The binding site on the Gordonia anti-sigma factor posed a problem of mixed chemistry: charged side chains lay among aliphatic helical surfaces and a proline-rich loop, so a binder had to cover nonpolar groups without leaving buried polar ones unpaired.

Target sequence: MNPLPEPPYSADLLADYDAGVLSPEVSAHLRSHLNDDARAQRILAALAATRAELASTPPPLQEVPAAVAERLQHLVEGLGNTSA

Starting design, a 72-residue helical minibinder: SASHEKVMEEVLEYGRERWKEAGFSEEQIRYGEYLTKWKYRQVKERLSPSELAEALLQQVENFLSYVLAKQQ

Here is the predicted structure of the unmutated complex.
């Protein structure tokens, strides 16, 4: 049994909660406690505000560096080969 | 899937270094990581690992451009 997080919750933990990458147990724990945690609510609101700003003012199309894209594609190819 | 998660982890490592080199604060880097993880959740079930890598890398570069534009 892993210990559950206790307040004050870090910004990193709250970000992971909002992004949905935490275990179901930890997520349920946070969900049940956030209604009473004004500091956590403000952090979550700031995260949402950043998302909304990006969605409303999308940046110009930005090119991914070719060397990085190739490295990730080679990593993906290696993952497929290990399953074969 | 394990392949999708490995792709996300590699892109997050790249993004942290990319933003650090650009001079981003720790808070800005944390926001970038959050946006990348949020994108991952939105698209991971529709995209292959190859397509996911492209989408997440694009998100990293979009956030870089966004922050740099606001600082000017």
């Amino acid at each position: 049994m892993n210990p559950l997080p206790e307040p004050p919750y870090s910004a990193d933990l709250l970000a992971d909660y909002d992004a949905g990458v935490l275990s179901p147990e930890v997520s349920a724990h946070l969900r049940s406690h956030l209604n009473d945690d004004a500091r956590a609510q403000r952090i979550l609101a700031a995260l949402a505000a950043t998302r909304a700003e990006l969605a409303s003012t999308p940046p110009p199309l930005q090119e991914v560096p070719a060397a990085v894209a190739e490295r990730l594609q080679h990593l993906v190819e290696g993952l497929g080969n290990t399953s074969a | 899937s394990a392949s999708h998660e490995k792709v996300m982890e590699e892109v997050l490592e790249y993004g942290r270094e990319r933003w650090k080199e650009a001079g981003f604060s720790e808070e800005q880097i944390r926001y970038g990581e959050y946006l990348t993880k949020w994108k991952y959740r939105q698209v991971k079930e529709r995209l292959s690992p190859s397509e996911l890598a492209e989408a997440l890398l694009q998100q990293v570069e979009n956030f870089l451009s966004y922050v740099l534009a606001k600082q000017q």

Every gain, loss or lack of effect described here was estimated by computation rather than measured, as was every structure. Replacements were made in the binder, and each variant was compared with its parent, the best design up to that point.

Variant 1, Y34N+F63K, exchanged aromatic residues in helices 2 and 3 for polar ones. Their original contacts were unknown because the starting design could not be placed reliably on the target. Predicted binding was weaker. The variant's placement was also uncertain, leaving no structural explanation.

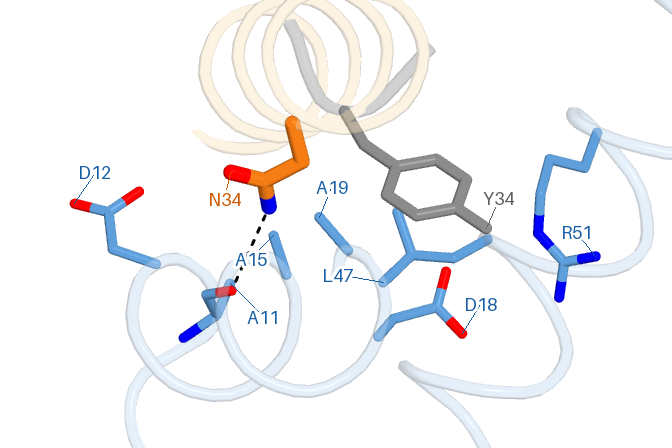
Y34N near target A15, D18, L47 and R51, with the old side chain in gray, the new one in orange and target residues in blue. Each close-up shows one of several predicted models, with close polar atoms joined by dashes; the discussion ignores those that don't recur across predictions.

Variant 2, S50A+K70R, altered two helix 3 residues with no assignable partners. Predicted affinity was essentially unchanged, and these conservative replacements left the binding mode unresolved.

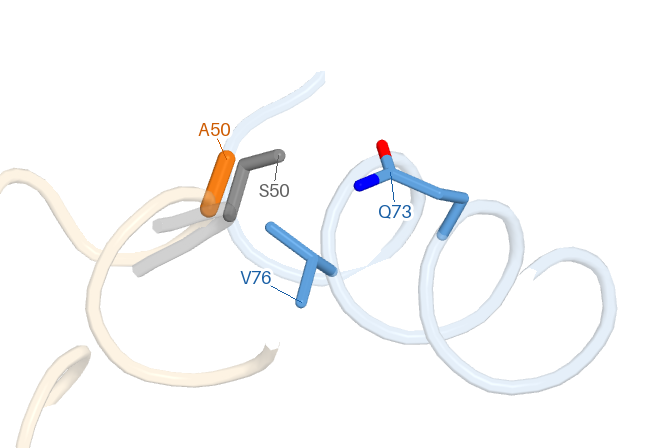
S50A beside target Q73 and V76.

In variant 3, R30K+R41Y replaced two helix 2 arginines, also of unknown contacts. The pair was predicted to have little effect on binding. No dependable complex emerged, and the starting design remained the parent.

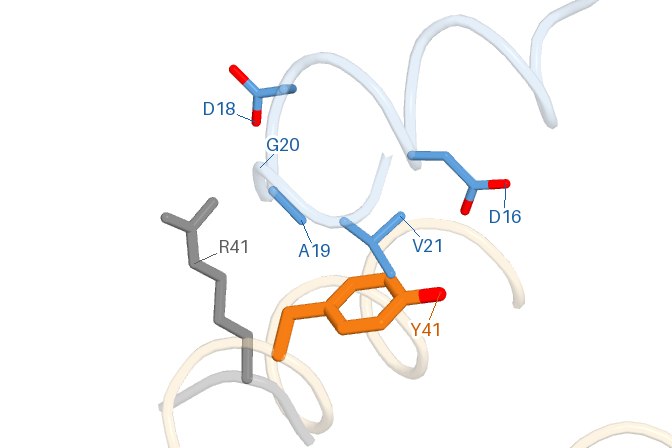
R41Y near target A19, G20 and V21.

Variant 4, Y34K+W38E, put charges in place of two helix 2 aromatics whose partners were undefined. Predicted affinity was lower, and there was again no reliable geometry from which to infer why.

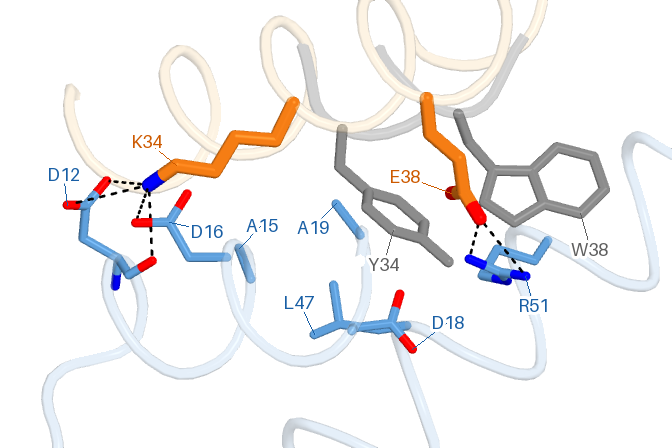
Y34K+W38E near target D12, D16, D18 and R51.

Variant 5, W38R+N62H, changed one residue each in helices 2 and 3 of the still unplaced parent. Predicted binding was far stronger, and this variant became the parent. In the now well-defined complex, binder R38 lay against target A19 and R51, despite sharing the latter's charge. Binder H62 nestled against target L54, P59 and P60 and hydrogen-bonded to the backbone of target T57. An imidazole plausibly suited this loop by offering both a flat face and a polar edge, although the comparison did not separate the two replacements.

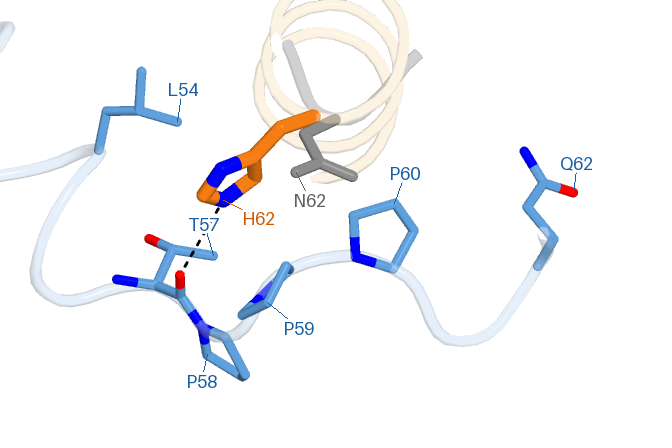
N62H beside target L54, T57, P59 and P60.

Variant 6 carried Y34R+A53K. Binder Y34 had rested against target A15, D18, A19 and L47, with hydrogen bonds to D18 and R51, while binder A53 had met target L72. Predicted affinity was much lower, and the binder could no longer be positioned with confidence. Either long, charged side chain may have been a poor match for the nonpolar surface its predecessor covered.

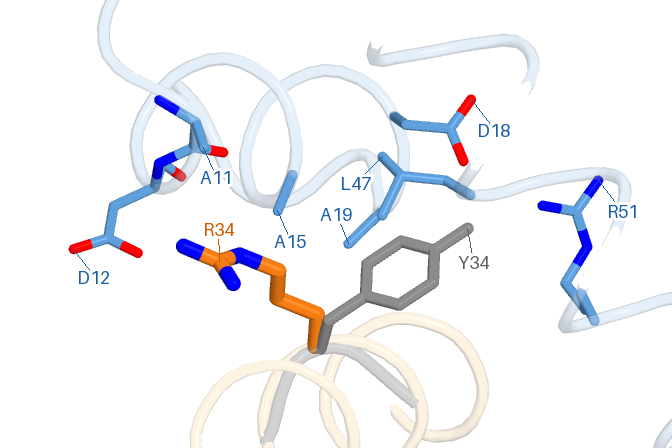
Y34R, with the variant overlaid on the parent's pose, near target A15, D18, L47 and R51.

Variant 7, Y14M+P49I, changed a helix 1 tyrosine that touched target V68 and a helix 3 proline that grazed target V76. Predicted binding stayed about the same, and the parent was retained. Binder M14 reached target V68, R71 and L72, and binder I49 met target V76 and L79. Elsewhere, binder S3 contacted target L79, and binder E10 and E17 formed salt bridges with target R71. The broader contact brought no evident benefit.

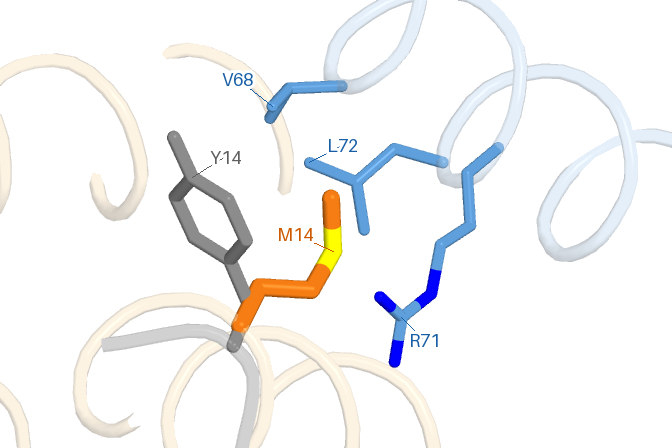
Y14M beside target V68, R71 and L72.

Variant 8 combined Y31I+R38M in helix 2. Binder Y31 had covered target L47 and T50 and hydrogen-bonded to the backbone of L47 and R51; binder R38 had adjoined target A19 and R51. The pair was predicted to diminish binding. The isoleucine only brushed target L47 and T50, the methionine lay against target D18, A19 and R51, and binder R41 lost its hydrogen bond to target G20. Lost hydrogen bonds and packing may have outweighed any relief of charge repulsion.

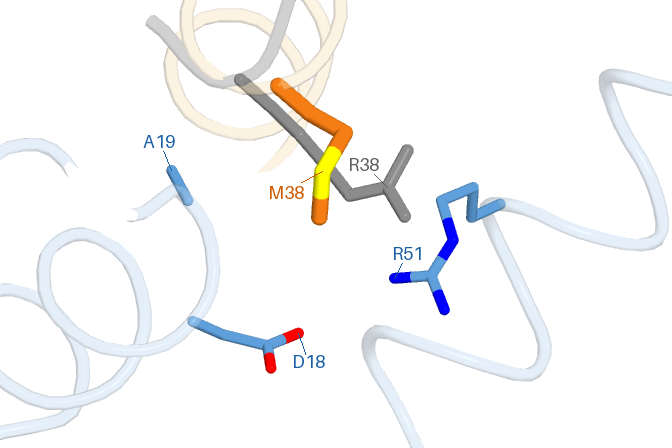
R38M beside target D18, A19 and R51.

Variant 9, Y31F+Y34F, removed the hydroxyls from the tyrosines that had hydrogen-bonded to target D18, L47 and R51. Predicted binding was far weaker, and no well-defined complex remained. Because both rings were preserved, the result suggested that at least one hydroxyl was important, without showing which.

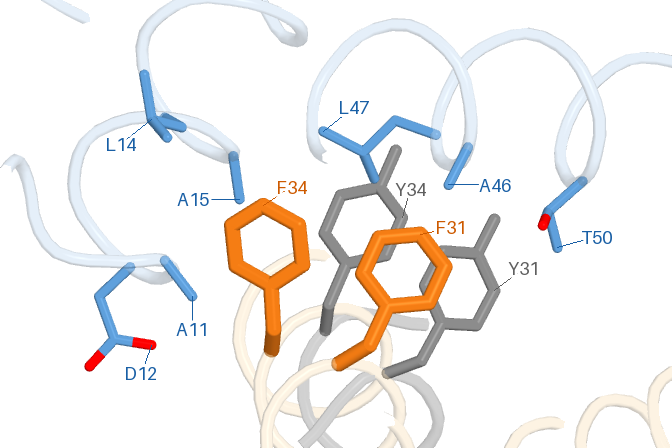
Y31F+Y34F near target A15, L47 and T50.

Variant 10 introduced S50M+F63Y in helix 3. The serine had hydrogen-bonded to target Q73, whereas the phenylalanine had no consistent partner on the target. Predicted affinity was higher, and both replacements were carried forward. Binder M50 lay along target Q73 and V76, binder Y63 lightly touched target L54, and binder E10 gained a salt bridge with target R71. Nonpolar coverage by methionine may have been worth more than the serine's hydrogen bond, but its contribution was not isolated.

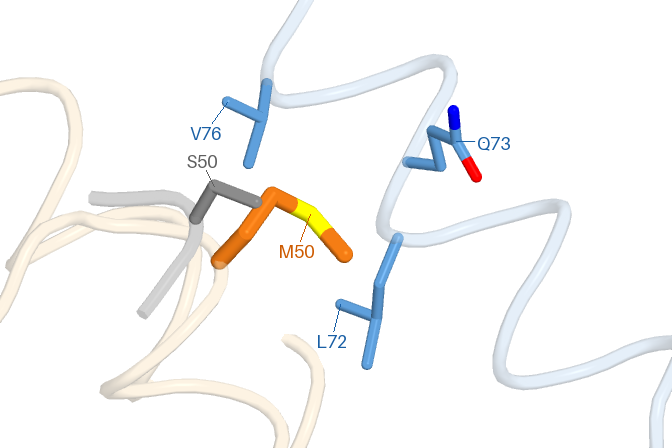
S50M beside target L72, Q73 and V76.

Variant 11, H62S, replaced the histidine that had contacted target L54, P58, P59 and P60 and hydrogen-bonded to both the backbone and side chain of target T57. This single change was predicted to diminish binding sharply. Serine made only marginal contact with target P59 and P60, and binder Y66 lost its contact with target T50. A short hydroxyl side chain apparently could neither fill the space beside the loop nor reach its polar groups.

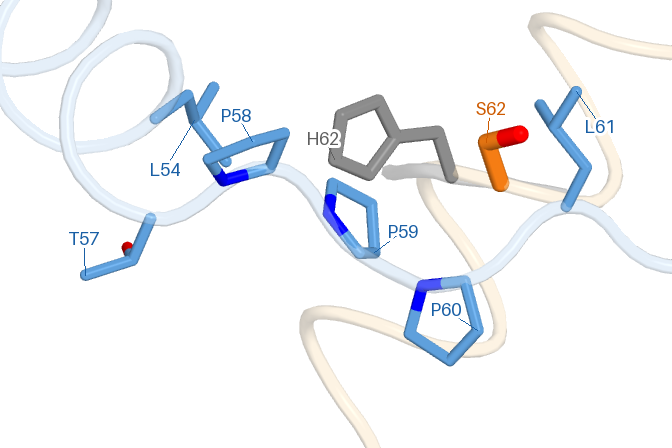
H62S near target L54, T57, P58, P59 and P60.

Variant 12, R41S, shortened a helix 2 residue that had lain against target G20 and V21 and hydrogen-bonded to the G20 backbone. Predicted binding was stronger, making this variant the parent. Binder S41 no longer touched target V21, but stayed against G20 and hydrogen-bonded to the backbone of both A19 and G20. A small polar group probably fitted this turn more closely, without the cost of immobilizing a long arginine.

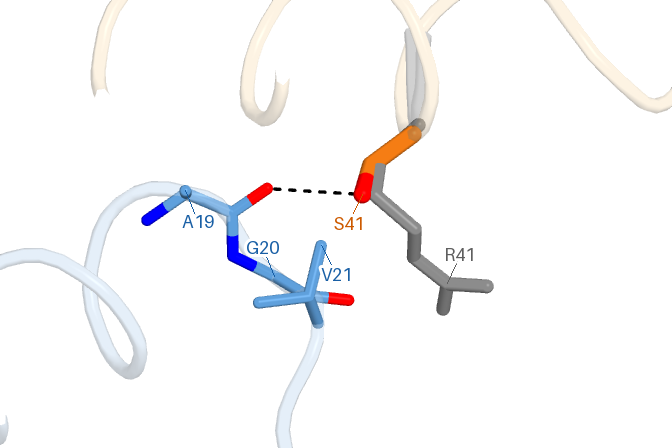
R41S beside target A19, G20 and V21.

Variant 13, Y34R+H62N, exchanged the tyrosine bridging target D18 and R51 and the histidine seated against target L54, T57, P59 and P60. Predicted affinity was far lower, and the binding mode became uncertain. Disruption of two separate contact patches was a likely cause, though their shares could not be assigned.

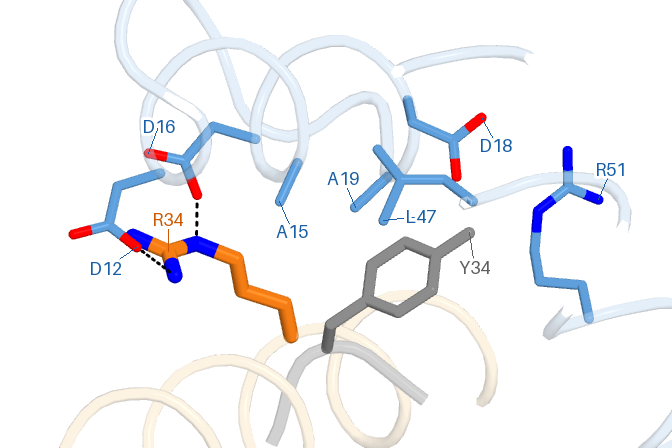
Y34R near target D12, D16, D18 and R51.

In variant 14, Y31L+Y34S replaced the two tyrosines that shared target L47 and hydrogen-bonded around target D18 and R51. Much weaker binding was predicted. The leucine kept contact only with target L47, while the serine touched target A15 and bonded to its backbone. Binder R38 gained a hydrogen bond to the target D18 backbone, but binder K37 and S41 lost their packing against target V21 and G20, respectively. The smaller side chains seemed unable to span the neighboring target helices.

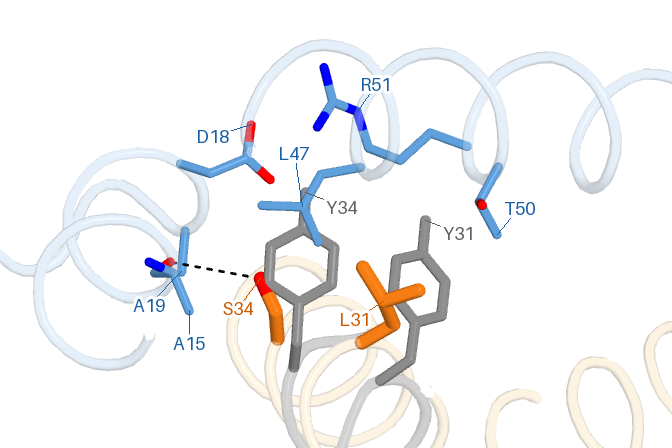
Y31L+Y34S near target A15, D18, L47, T50 and R51.

Variant 15, V7I, enlarged a helix 1 residue at the fringe of target L75 and V76. Predicted affinity was comparable to the parent's, and the replacement was not kept. Isoleucine still only skimmed those residues, consistent with a peripheral position, although binder H62 gained a hydrogen bond to the target L54 backbone.

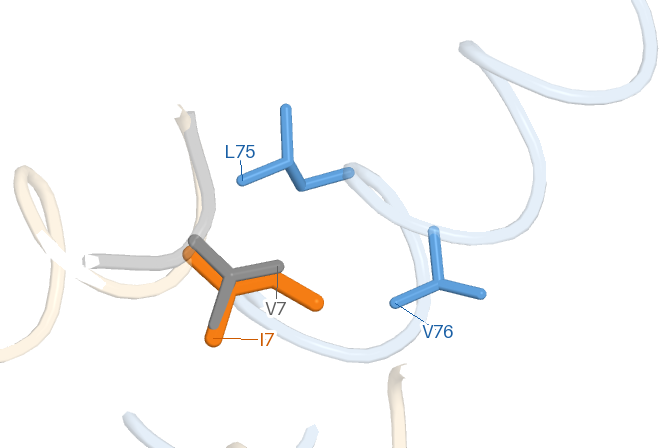
V7I beside target L75 and V76.

Variant 16 carried Y34R+Y66F. Binder Y34 had linked target D18 and R51, while binder Y66 had stretched across target T50, E53, L54 and T57, hydrogen-bonding to E53. The combination was predicted to diminish binding greatly. Binder R34 touched target A15 and formed salt bridges with D12 and D16; binder F66 kept most of its packing but lost target T57 and the bond to E53. Also lost were binder Y31's bond to the target R51 backbone and the salt bridges from binder K37 and R38 to target D16 and D18. Arginine may have displaced an existing polar network, with the missing hydroxyl at binder position 66 possibly adding to the cost.

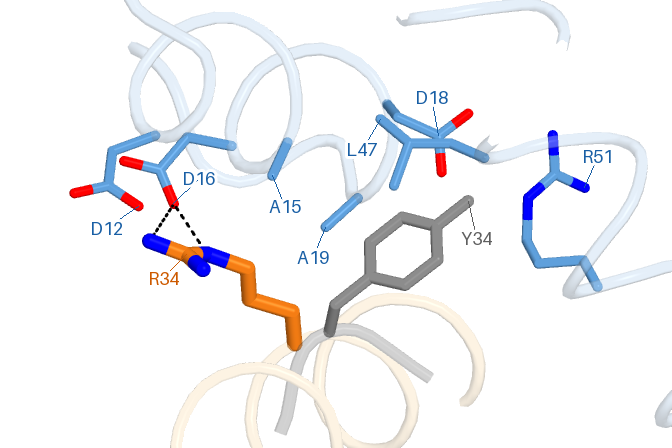
Y34R near target D12, A15, D16 and D18.

Variant 17, Y31K+H62D, placed charges where the tyrosine had engaged target L47, T50 and R51 and the histidine had engaged target L54 and the proline-rich loop. Predicted binding was much weaker. The lysine scarcely reached target T50, and the aspartate contacted only target P59. Binder Q58 and S65 gained hydrogen bonds to target Q62, but binder K6 and L35 lost contact with target L75 and R51, respectively, and binder R38 lost its salt bridge to target D18. Charged groups were probably poor substitutes for rings on these largely nonpolar surfaces.

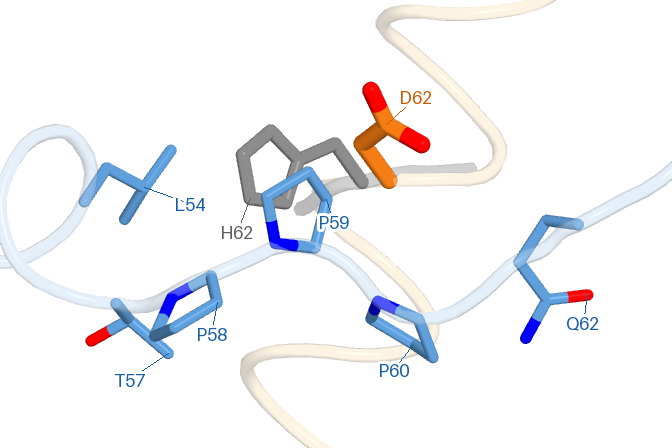
H62D near target L54, T57, P59 and Q62.

The best design overall was variant 12, which differed from the start by W38R+R41S+S50M+N62H+F63Y. Its predicted affinity was far higher than that of the starting design, and its interface was modelled with confidence.

Final sequence: SASHEKVMEEVLEYGRERWKEAGFSEEQIRYGEYLTKRKYSQVKERLSPMELAEALLQQVEHYLSYVLAKQQ

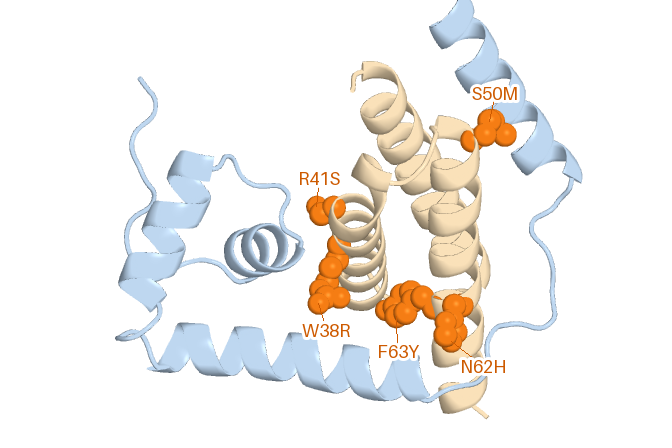
The final complex, with the target in pale blue, the binder in pale orange and the side chains that differ from the start as orange spheres.

Taken together, the predictions favored rings that could both pack and hydrogen-bond. The clearest case was histidine at binder position 62, against target L54 and the loop from T57 to P60. Tyrosines at binder positions 31 and 34 played a similar role around target D18, L47 and R51, as did binder Y66 near target E53, although none of the three was replaced alone. Beside the target's A19–G20 turn, serine was preferred to arginine at binder position 41.

Around these positions, the favored design paired binder R30, K37, R38 and K70 with target D12, D16, D18 and E53, respectively. It covered the target's hydrophobic stretch from V64 to V76 with largely nonpolar side chains, including binder V11, Y14, P49, M50, A53 and L57, and further contact in that region brought no clear predicted gain. The predictions disfavored variants that put small, aliphatic or charged residues in place of the rings at binder positions 31, 34 and 62, or that removed the hydroxyls at 31 and 34 together. New salt bridges did not rescue predicted binding when they came at the expense of that combined packing and hydrogen bonding.